# Nanobody replacements at the surface of a PASTA domain-containing protein

The target was a PASTA domain-containing protein from *Streptomyces seoulensis*, possibly a single domain of it: MDLIGGNAGRAVEQLGPGTEVTLKDVSGKGRSVGDPVEWKVCETRPGPNRQITGYPVVLGVVRVAESCG

The starting binder was a nanobody, numbered sequentially along its chain: QVQLQESGGGLVQPGGSLRLSCAASGLSISTYPMGWFRQAPGKEREFVAMIGGVTDYTDYADSVKGRFTISRDNGKNTVYLQMDSLKPEDTAVYYCAAARYPGILGTDEDDYASWGQGTQVTVSS

Predicted starting complex, target first:
């Protein structure tokens, strides 16, 4: 499952209730994430295209209007 | 409607112990991660401990690691905070909180949407 570039709210929904995650602002601005639907996924731990088996899963996010890079 | 009710607070001597309870209704603690926060007079509310909903993942503030233990009883829909080796700096109002979203673990206030009224813990000789 590749979550990169997608909405973080959708990413949490796609991972399902059996997978608990943390959301981290990776913009460097040190913000609290709050509502996942306002954010998009820039990185995952474990990385993209790998089976999500780590615990906890970490999603690196920026706001939906921002660039990942 | 979500309701969280804390109990178990009180006055205790340094080195003593207390167990806080948080009875939840209107949500399932087996689905929503839960946390404890505290606020001393004149200070910002700070994270103390959290436990996952569907997992038993836990996290603690550095200041309480090794002394506090969060746990839950899903049958009673109740979260506990066992506080041992209490110090005067642990004096605060303790709040139980439920995560804003199921499946999202967090140590920030913004990760939590439902809050109890708080229970006072005073550690004093």
């Amino acid at each position: 499952m590749d979550l990169i570039g997608g909405n973080a709210g959708r990413a949490v929904e796609q991972l399902g209730p059996g997978t608990e995650v943390t959301l981290k602002d990776v913009s460097g601005k040190g913000r609290s994430v709050g509502d996942p639907v306002e954010w998009k996924v820039c990185e995952t731990r474990p990385g993209p295209n790998r089976q999500i088996t780590g615990y906890p899963v970490v999603l690196g996010v920026v706001r939906v209007a921002e660039s990942c890079g | 409607q979500v309701q969280l009710q804390e109990s178990g607070g009180g006055l205790v001597q340094p080195g003593g112990s207390l167990r806080l309870s948080c009875a939840a209704s209107g949500l399932s603690i087996s689905t929503y991660p839960m946390g404890w926060f505290r606020q001393a007079p004149g200070k910002e509310r700070e994270f103390v401990a959290m436990i996952g909903g569907v997992t038993d993942y836990t996290d603690y503030a550095d200041s309480v690691k090794g002394r506090f233990t969060i746990s839950r009883d899903n049958g009673k829909n109740t979260v506990y905070l066992q506080m041992d080796s209490l110090k005067p700096e642990d004096t605060a109002v303790y709040y139980c909180a439920a995560a804003r979203y199921p499946g999202i673990l967090g140590t920030d206030e913004d990760d939590y949407a439902s809050w109890g009224q708080g229970t006072q813990v005073t550690v004093s000789s």

All structures and binding outcomes described here came from computation, and none was measured.

## CDR3 near target Leu23 and Pro36

The first variant, I104R, was predicted to bring a probable loss in affinity relative to the starting design, which remained the parent sequence. Ile104, in the binder's CDR3, had packed against target Leu23 and Pro36, whereas the arginine variant could not be placed on the target with confidence. Both target residues are nonpolar, so a long, charged side chain was presumably a poor substitute for a compact hydrocarbon.

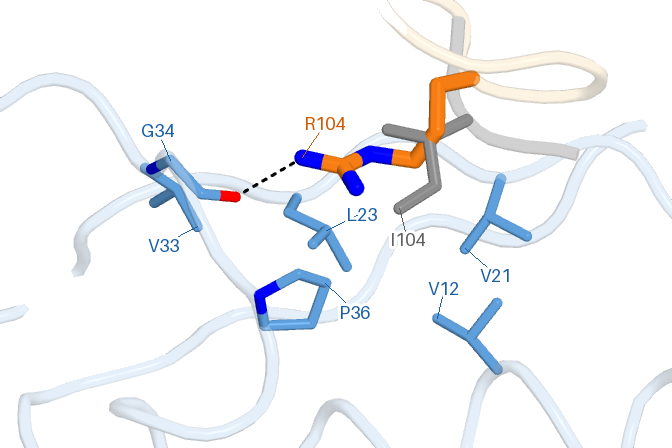
I104R is shown with the old side chain in gray, the new one in orange, and target residues, including Leu23 and Pro36, in blue. Dashes in these pictures mark polar contacts in a single prediction; the discussion ignores those that don't recur across predictions.

According to the model, P102R probably lowered affinity for the target, and it was not kept. Binder Pro102 had only grazed target Val12, and the variant gave no reliable pose, so the contacts did not explain the result. Proline restricts the backbone, however, and may have helped to shape CDR3 for its neighbours.

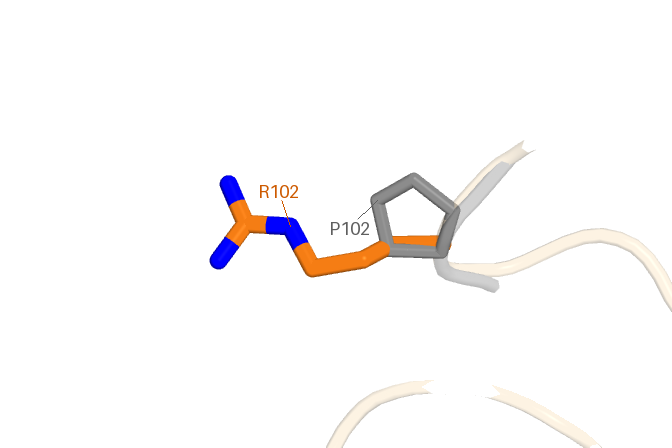
P102R is shown with no target residue near enough to be drawn.

As for Y101F/I104T, predicted binding became worse, and the parent stood. Binder Tyr101 had hydrogen-bonded to target Asp35 and packed against Asp35 and Pro36, but the variant's position was uncertain. Phenylalanine lacks the tyrosine hydroxyl, while threonine offers Leu23 and Pro36 less nonpolar surface than isoleucine. Either replacement, or both, could have been responsible.

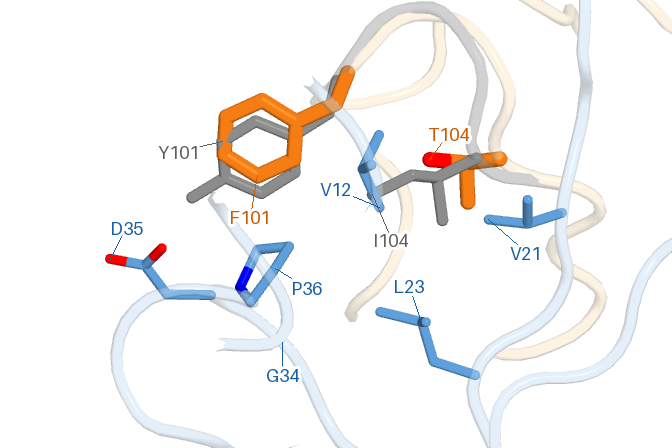
Y101F/I104T is laid onto the parent's pose, near target Leu23, Asp35 and Pro36.

## The target's Ser32 loop and Glu20–Val21 strand

With D110E in place, computed binding stayed level, and the replacement was not adopted. Asp110 of CDR3 had hydrogen-bonded to and packed against target Ser32, and glutamate did the same. The extra methylene apparently mattered little as long as a carboxylate could reach the serine.

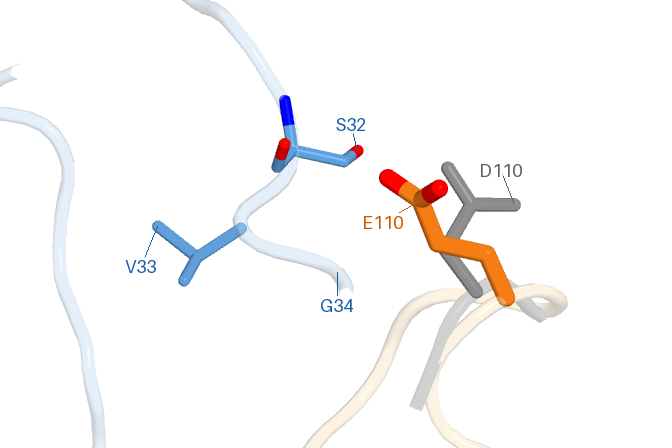
D110E is shown beside target Ser32, Val33 and Gly34.

With G103F/I104T, modelled binding was weaker than for the parent sequence, and the pair was discarded. Binder Gly103 had formed a main-chain hydrogen bond with the backbone of target Val21, next to the nonpolar contacts of Ile104. No dependable pose emerged for the variant. Since both variants containing I104T had fared poorly, the threonine was a plausible cause, and the effect of phenylalanine at position 103 remained unresolved.

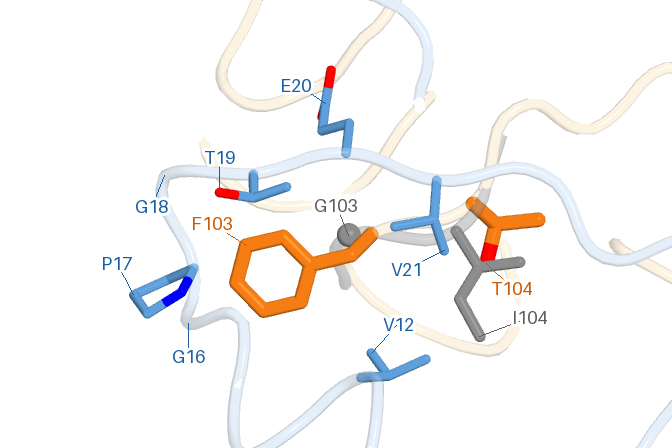
G103F/I104T is laid onto the parent's pose, near target Val12 and the stretch from Gly16 to Val21.

## CDR2 near target Glu20 and Pro56

The prediction for G53A was that it probably made no real difference, and glycine was retained. This CDR2 position hydrogen-bonded to target Glu20 through its backbone both before and after the replacement. Such a bond needs no particular side chain, and the added methyl group seemed to be tolerated without contributing a contact.

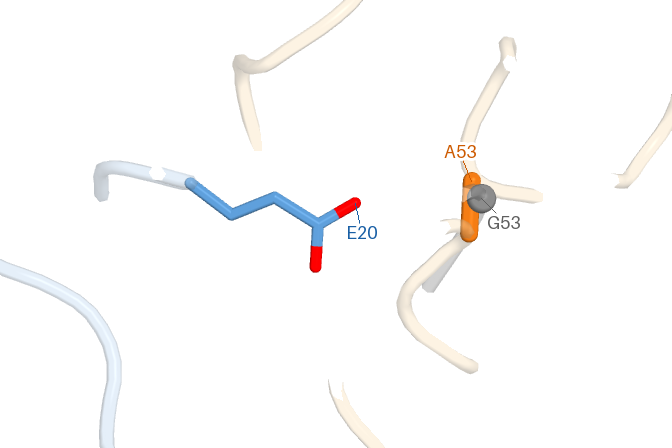
G53A is shown beside target Glu20.

In the model, Y57L probably reduced affinity, leaving the parent unchanged. Binder Tyr57 had rested against target Pro56, whereas the leucine variant had no well-defined placement. Aromatic faces pack favorably against proline rings, and a branched aliphatic side chain may have been unable to reproduce that fit.

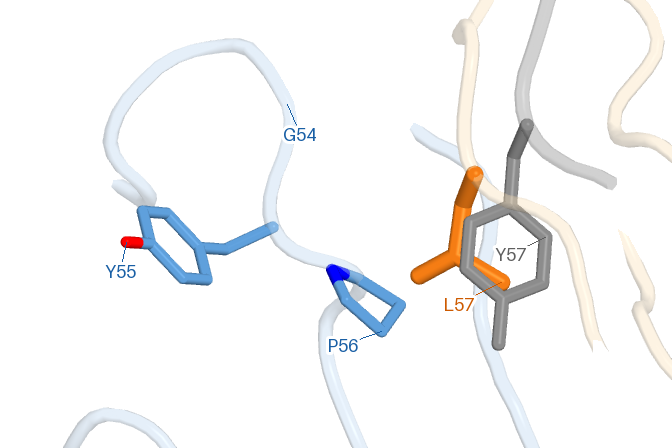
Y57L is shown near target Gly54, Tyr55 and Pro56.

## CDR3 along target Leu23 and Val33–Pro36

For I104Y, predicted binding to the target worsened, and isoleucine was again retained. The packing of Ile104 against target Leu23 and Pro36 gave way to a complex that could not be modelled confidently. Taken with the arginine result, this suggested that the site disfavored large, polar-tipped side chains, whether charged or not.

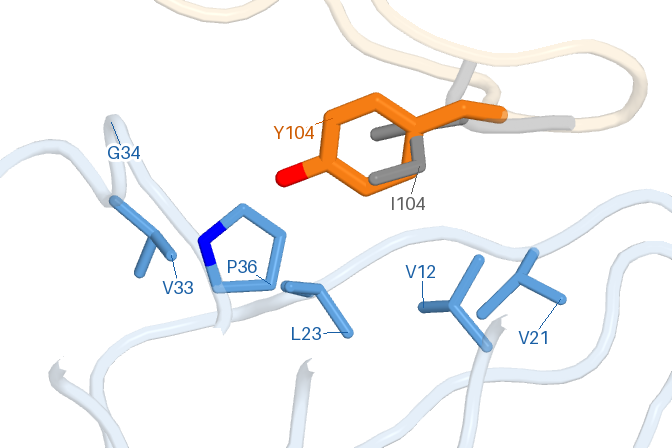
I104Y is shown among target Val12, Val21, Leu23 and Pro36.

With D111Q in place, predicted binding rose, and this variant became the parent sequence. Binder Asp111 had made no consistent contact with the target. Gln111 hydrogen-bonded to the backbone of target Val33 and packed against that residue, while binder Asp108 gained packing against target Ser32. Glutamine is longer than aspartate and can donate as well as accept hydrogen bonds, which probably helped it engage the loop's main chain.

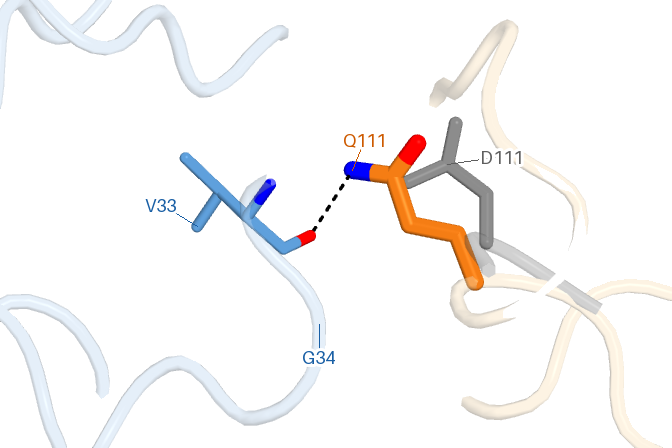
D111Q is shown beside target Val33 and Gly34.

Modelled binding with I104W/L105V was far weaker than for the new parent, and neither replacement was kept. In that parent, Ile104 packed against target Val12, Leu23 and Pro36. Binder Leu105 lay against target Glu20, Val21 and Pro56 and shared a backbone hydrogen bond with Val21. The variant could not be positioned reliably. Tryptophan may have crowded the first site, and the shorter valine may have underfilled the second, but their effects could not be separated.

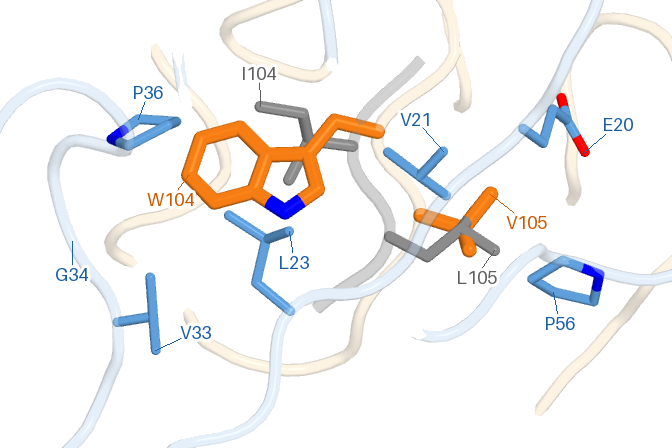
I104W/L105V is shown near target Glu20, Val21, Leu23, Pro36 and Pro56.

The prediction for Y101F/D110E was a probable gain in affinity, and both replacements were carried forward. In the parent, Tyr101 packed only against target Pro36, without its earlier hydrogen bond to Asp35, whereas Phe101 packed against both residues. Glu110 preserved the hydrogen bond to target Ser32 and added packing there.

The hydroxyl thus appeared dispensable, which cast further suspicion on threonine in the earlier Y101F/I104T variant. Although D110E alone had been neutral, that comparison preceded D111Q, so the gain could not be assigned to either replacement.

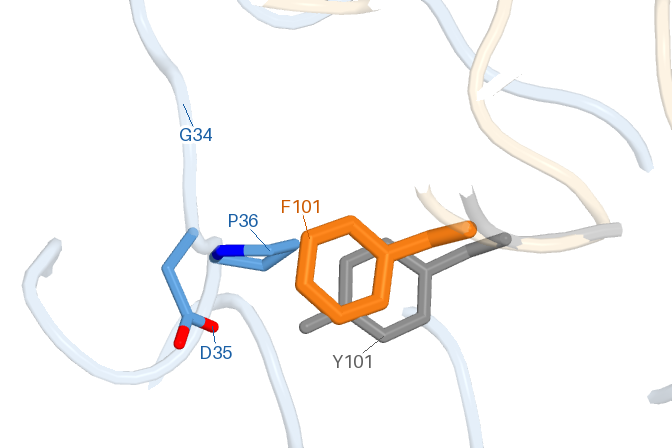
The Y101F replacement is shown beside target Gly34, Asp35 and Pro36.

## CDR3 along target Val12–Thr22

According to the model, L105F probably lowered affinity by a large margin, and leucine was retained. Phe105 kept the packing against target Glu20, Val21 and Pro56 and the backbone bond with Val21, and its backbone also hydrogen-bonded to target Thr22. Binder Ile104 gained contact with Val21, while Val54 in CDR2 lost contact with target Gly18. These changes did not readily explain so large a decline, although the rigid ring may have fitted less comfortably than leucine.

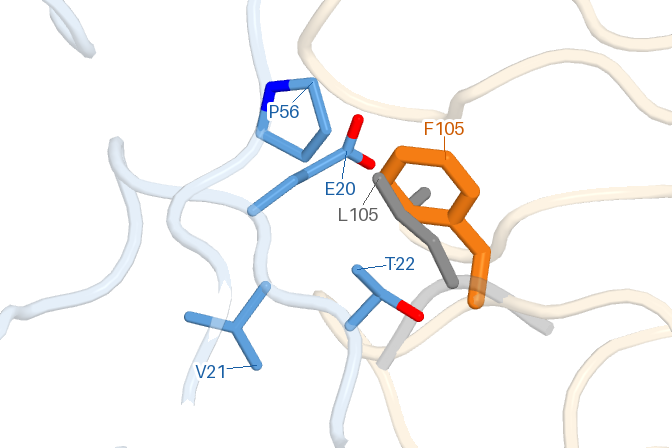
L105F is shown near target Glu20, Val21, Thr22 and Pro56.

In the case of G103R, predicted binding improved, and the variant became the parent sequence. Glycine had offered only its backbone bond with target Val21. Arg103 kept that bond, added hydrogen bonds to the backbones of target Val12, Gly16 and Thr19, and packed against Val12, Pro17 and Glu20. Its guanidinium group, a versatile donor on a long linker, was probably well suited to the carbonyls of this region. Binder Val54 lost its contact with target Gly18 here too, so that loss alone was unlikely to explain the L105F result.

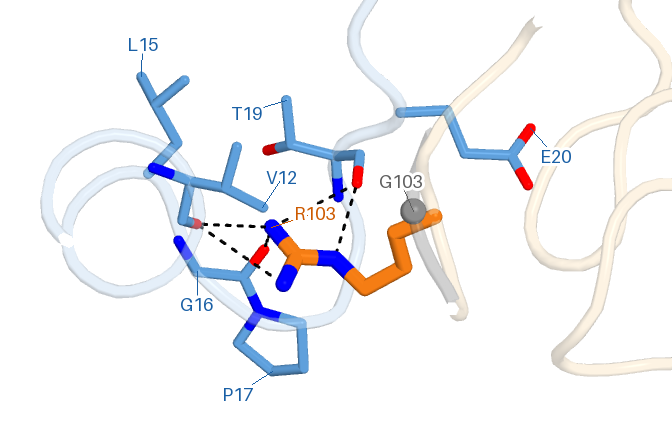
G103R is shown near target Val12, Gly16, Pro17, Thr19 and Glu20.

## CDR3 at the target's Ser32–Pro36 and Gly16–Thr19 segments

With F101Q in place, computed binding fell, and phenylalanine was kept. Phe101 had packed against target Asp35 and Pro36, but glutamine touched only Pro36. A flexible amide presumably could not cover this surface as well as a broad, flat ring.

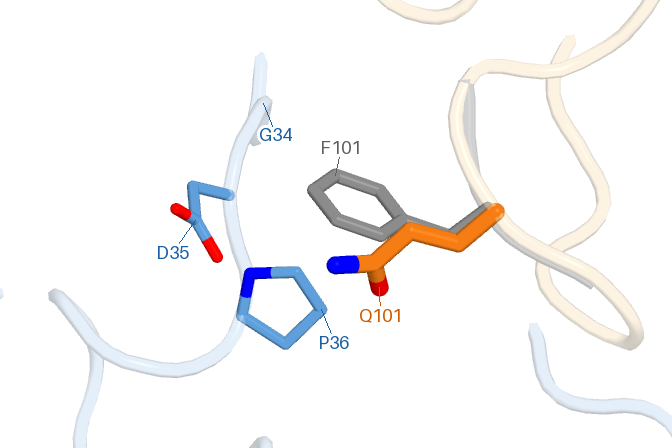
F101Q is shown beside target Gly34, Asp35 and Pro36.

With F101R/Q111M, predicted binding was much weaker than for the parent sequence, and the pair was rejected. Arg101 formed a salt bridge with target Asp35 and still packed against Pro36. Met111, lacking an amide, lost the hydrogen bond to the Val33 backbone and only brushed target Leu23, Val33 and Gly34.

Elsewhere, binder Val54, Ile104 and Leu105 gained packing against target Gly18, Val21 and Thr22, respectively, while Ile104 lost Val12 and Glu110 lost its packing against Ser32. The salt bridge apparently did not compensate for what was given up, though the decline could not be divided between the two replacements.

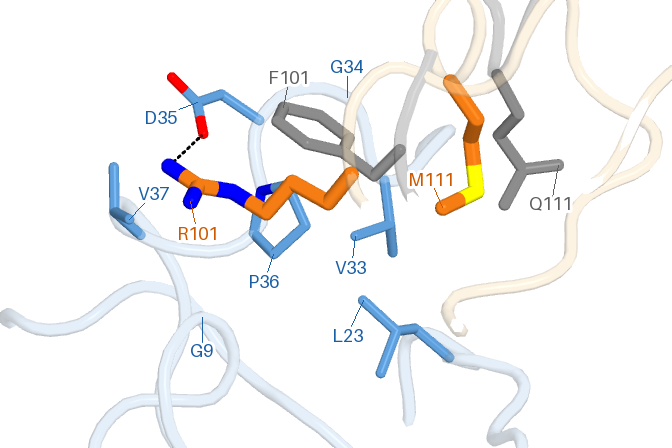
F101R/Q111M is shown near target Leu23 and the stretch from Val33 to Val37.

The prediction for R103N/E110R was a probable large loss in affinity, and the parent stood. Asn103 kept the backbone bond with target Val21, hydrogen-bonded to the backbones of Gly16, Pro17 and Thr19, and packed against Pro17 and Glu20, but it no longer reached Val12. Glu110 had packed against target Ser32 and Gly34, whereas Arg110 scarcely met Ser32, and binder Asp108 lost its hydrogen bond to that serine. The shorter reach at 103, the charge reversal at 110, or both may have been responsible.

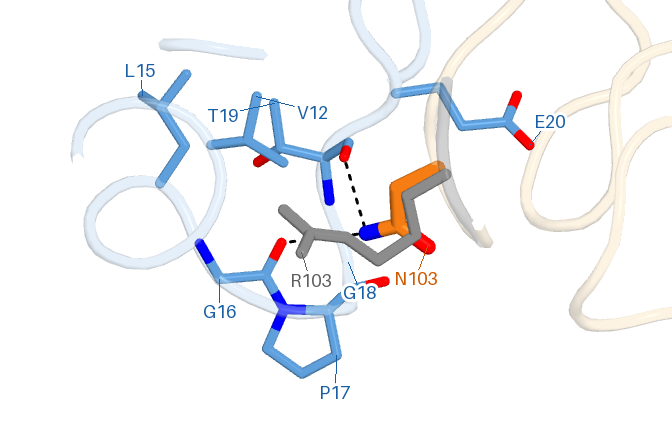
The R103N replacement is shown near target Val12, Gly16, Pro17, Thr19 and Glu20.

## The interface as a whole

The best design carried Y101F/G103R/D110E/D111Q and was predicted to bind far better than the starting nanobody, with moderate confidence in its modelled interface.

Its sequence was: QVQLQESGGGLVQPGGSLRLSCAASGLSISTYPMGWFRQAPGKEREFVAMIGGVTDYTDYADSVKGRFTISRDNGKNTVYLQMDSLKPEDTAVYYCAAARFPRILGTDEEQYASWGQGTQVTVSS

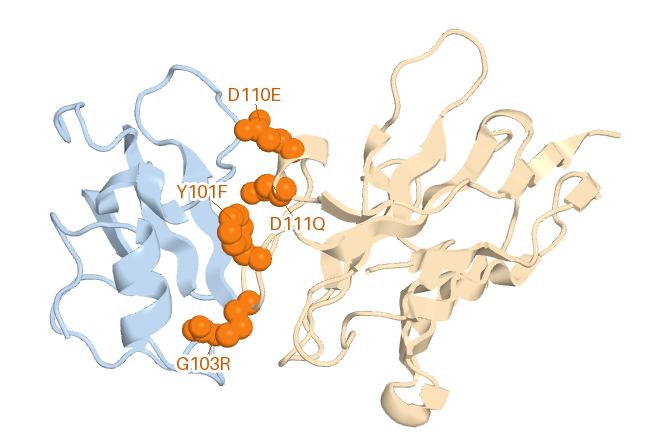
The whole final complex is shown with the target in pale blue, the binder in pale orange, and the side chains that differ from the start as orange spheres.

The predictions favored a binder that engaged the target's Glu20–Val21 strand from two loops. CDR2 residues 53–55 hydrogen-bonded to Glu20, with glycine or alanine acceptable at 53, while CDR3 residues 103 and 105 bonded to the Val21 backbone. Medium-sized aliphatic side chains were preferred alongside, with isoleucine at 104 against target Val12, Leu23 and Pro36, and leucine at 105 against Glu20, Val21 and Pro56. Aromatic rings suited the two target prolines, with Tyr57 on Pro56 and Phe101 on Pro36 and neighbouring Asp35.

Further predicted gains came from long hydrogen-bond donors that reached the target's main chain, namely Arg103 at Val12, Gly16 and Thr19, and Gln111 at Val33. Acidic side chains at binder positions 108 and 110 appeared to suit the Ser32 loop.

The model argued against bulky or charged residues at 104, phenylalanine at 105, arginine in place of Pro102, and removal of the ring at 57 or 101. Thr104, Val105, Met111, Asn103 and Arg110 appeared only in unfavorable pairs and warranted caution on weaker evidence. Overall, the predictions favored preserving the close nonpolar fit at the centre while adding hydrogen bonds to the target's backbone on either side.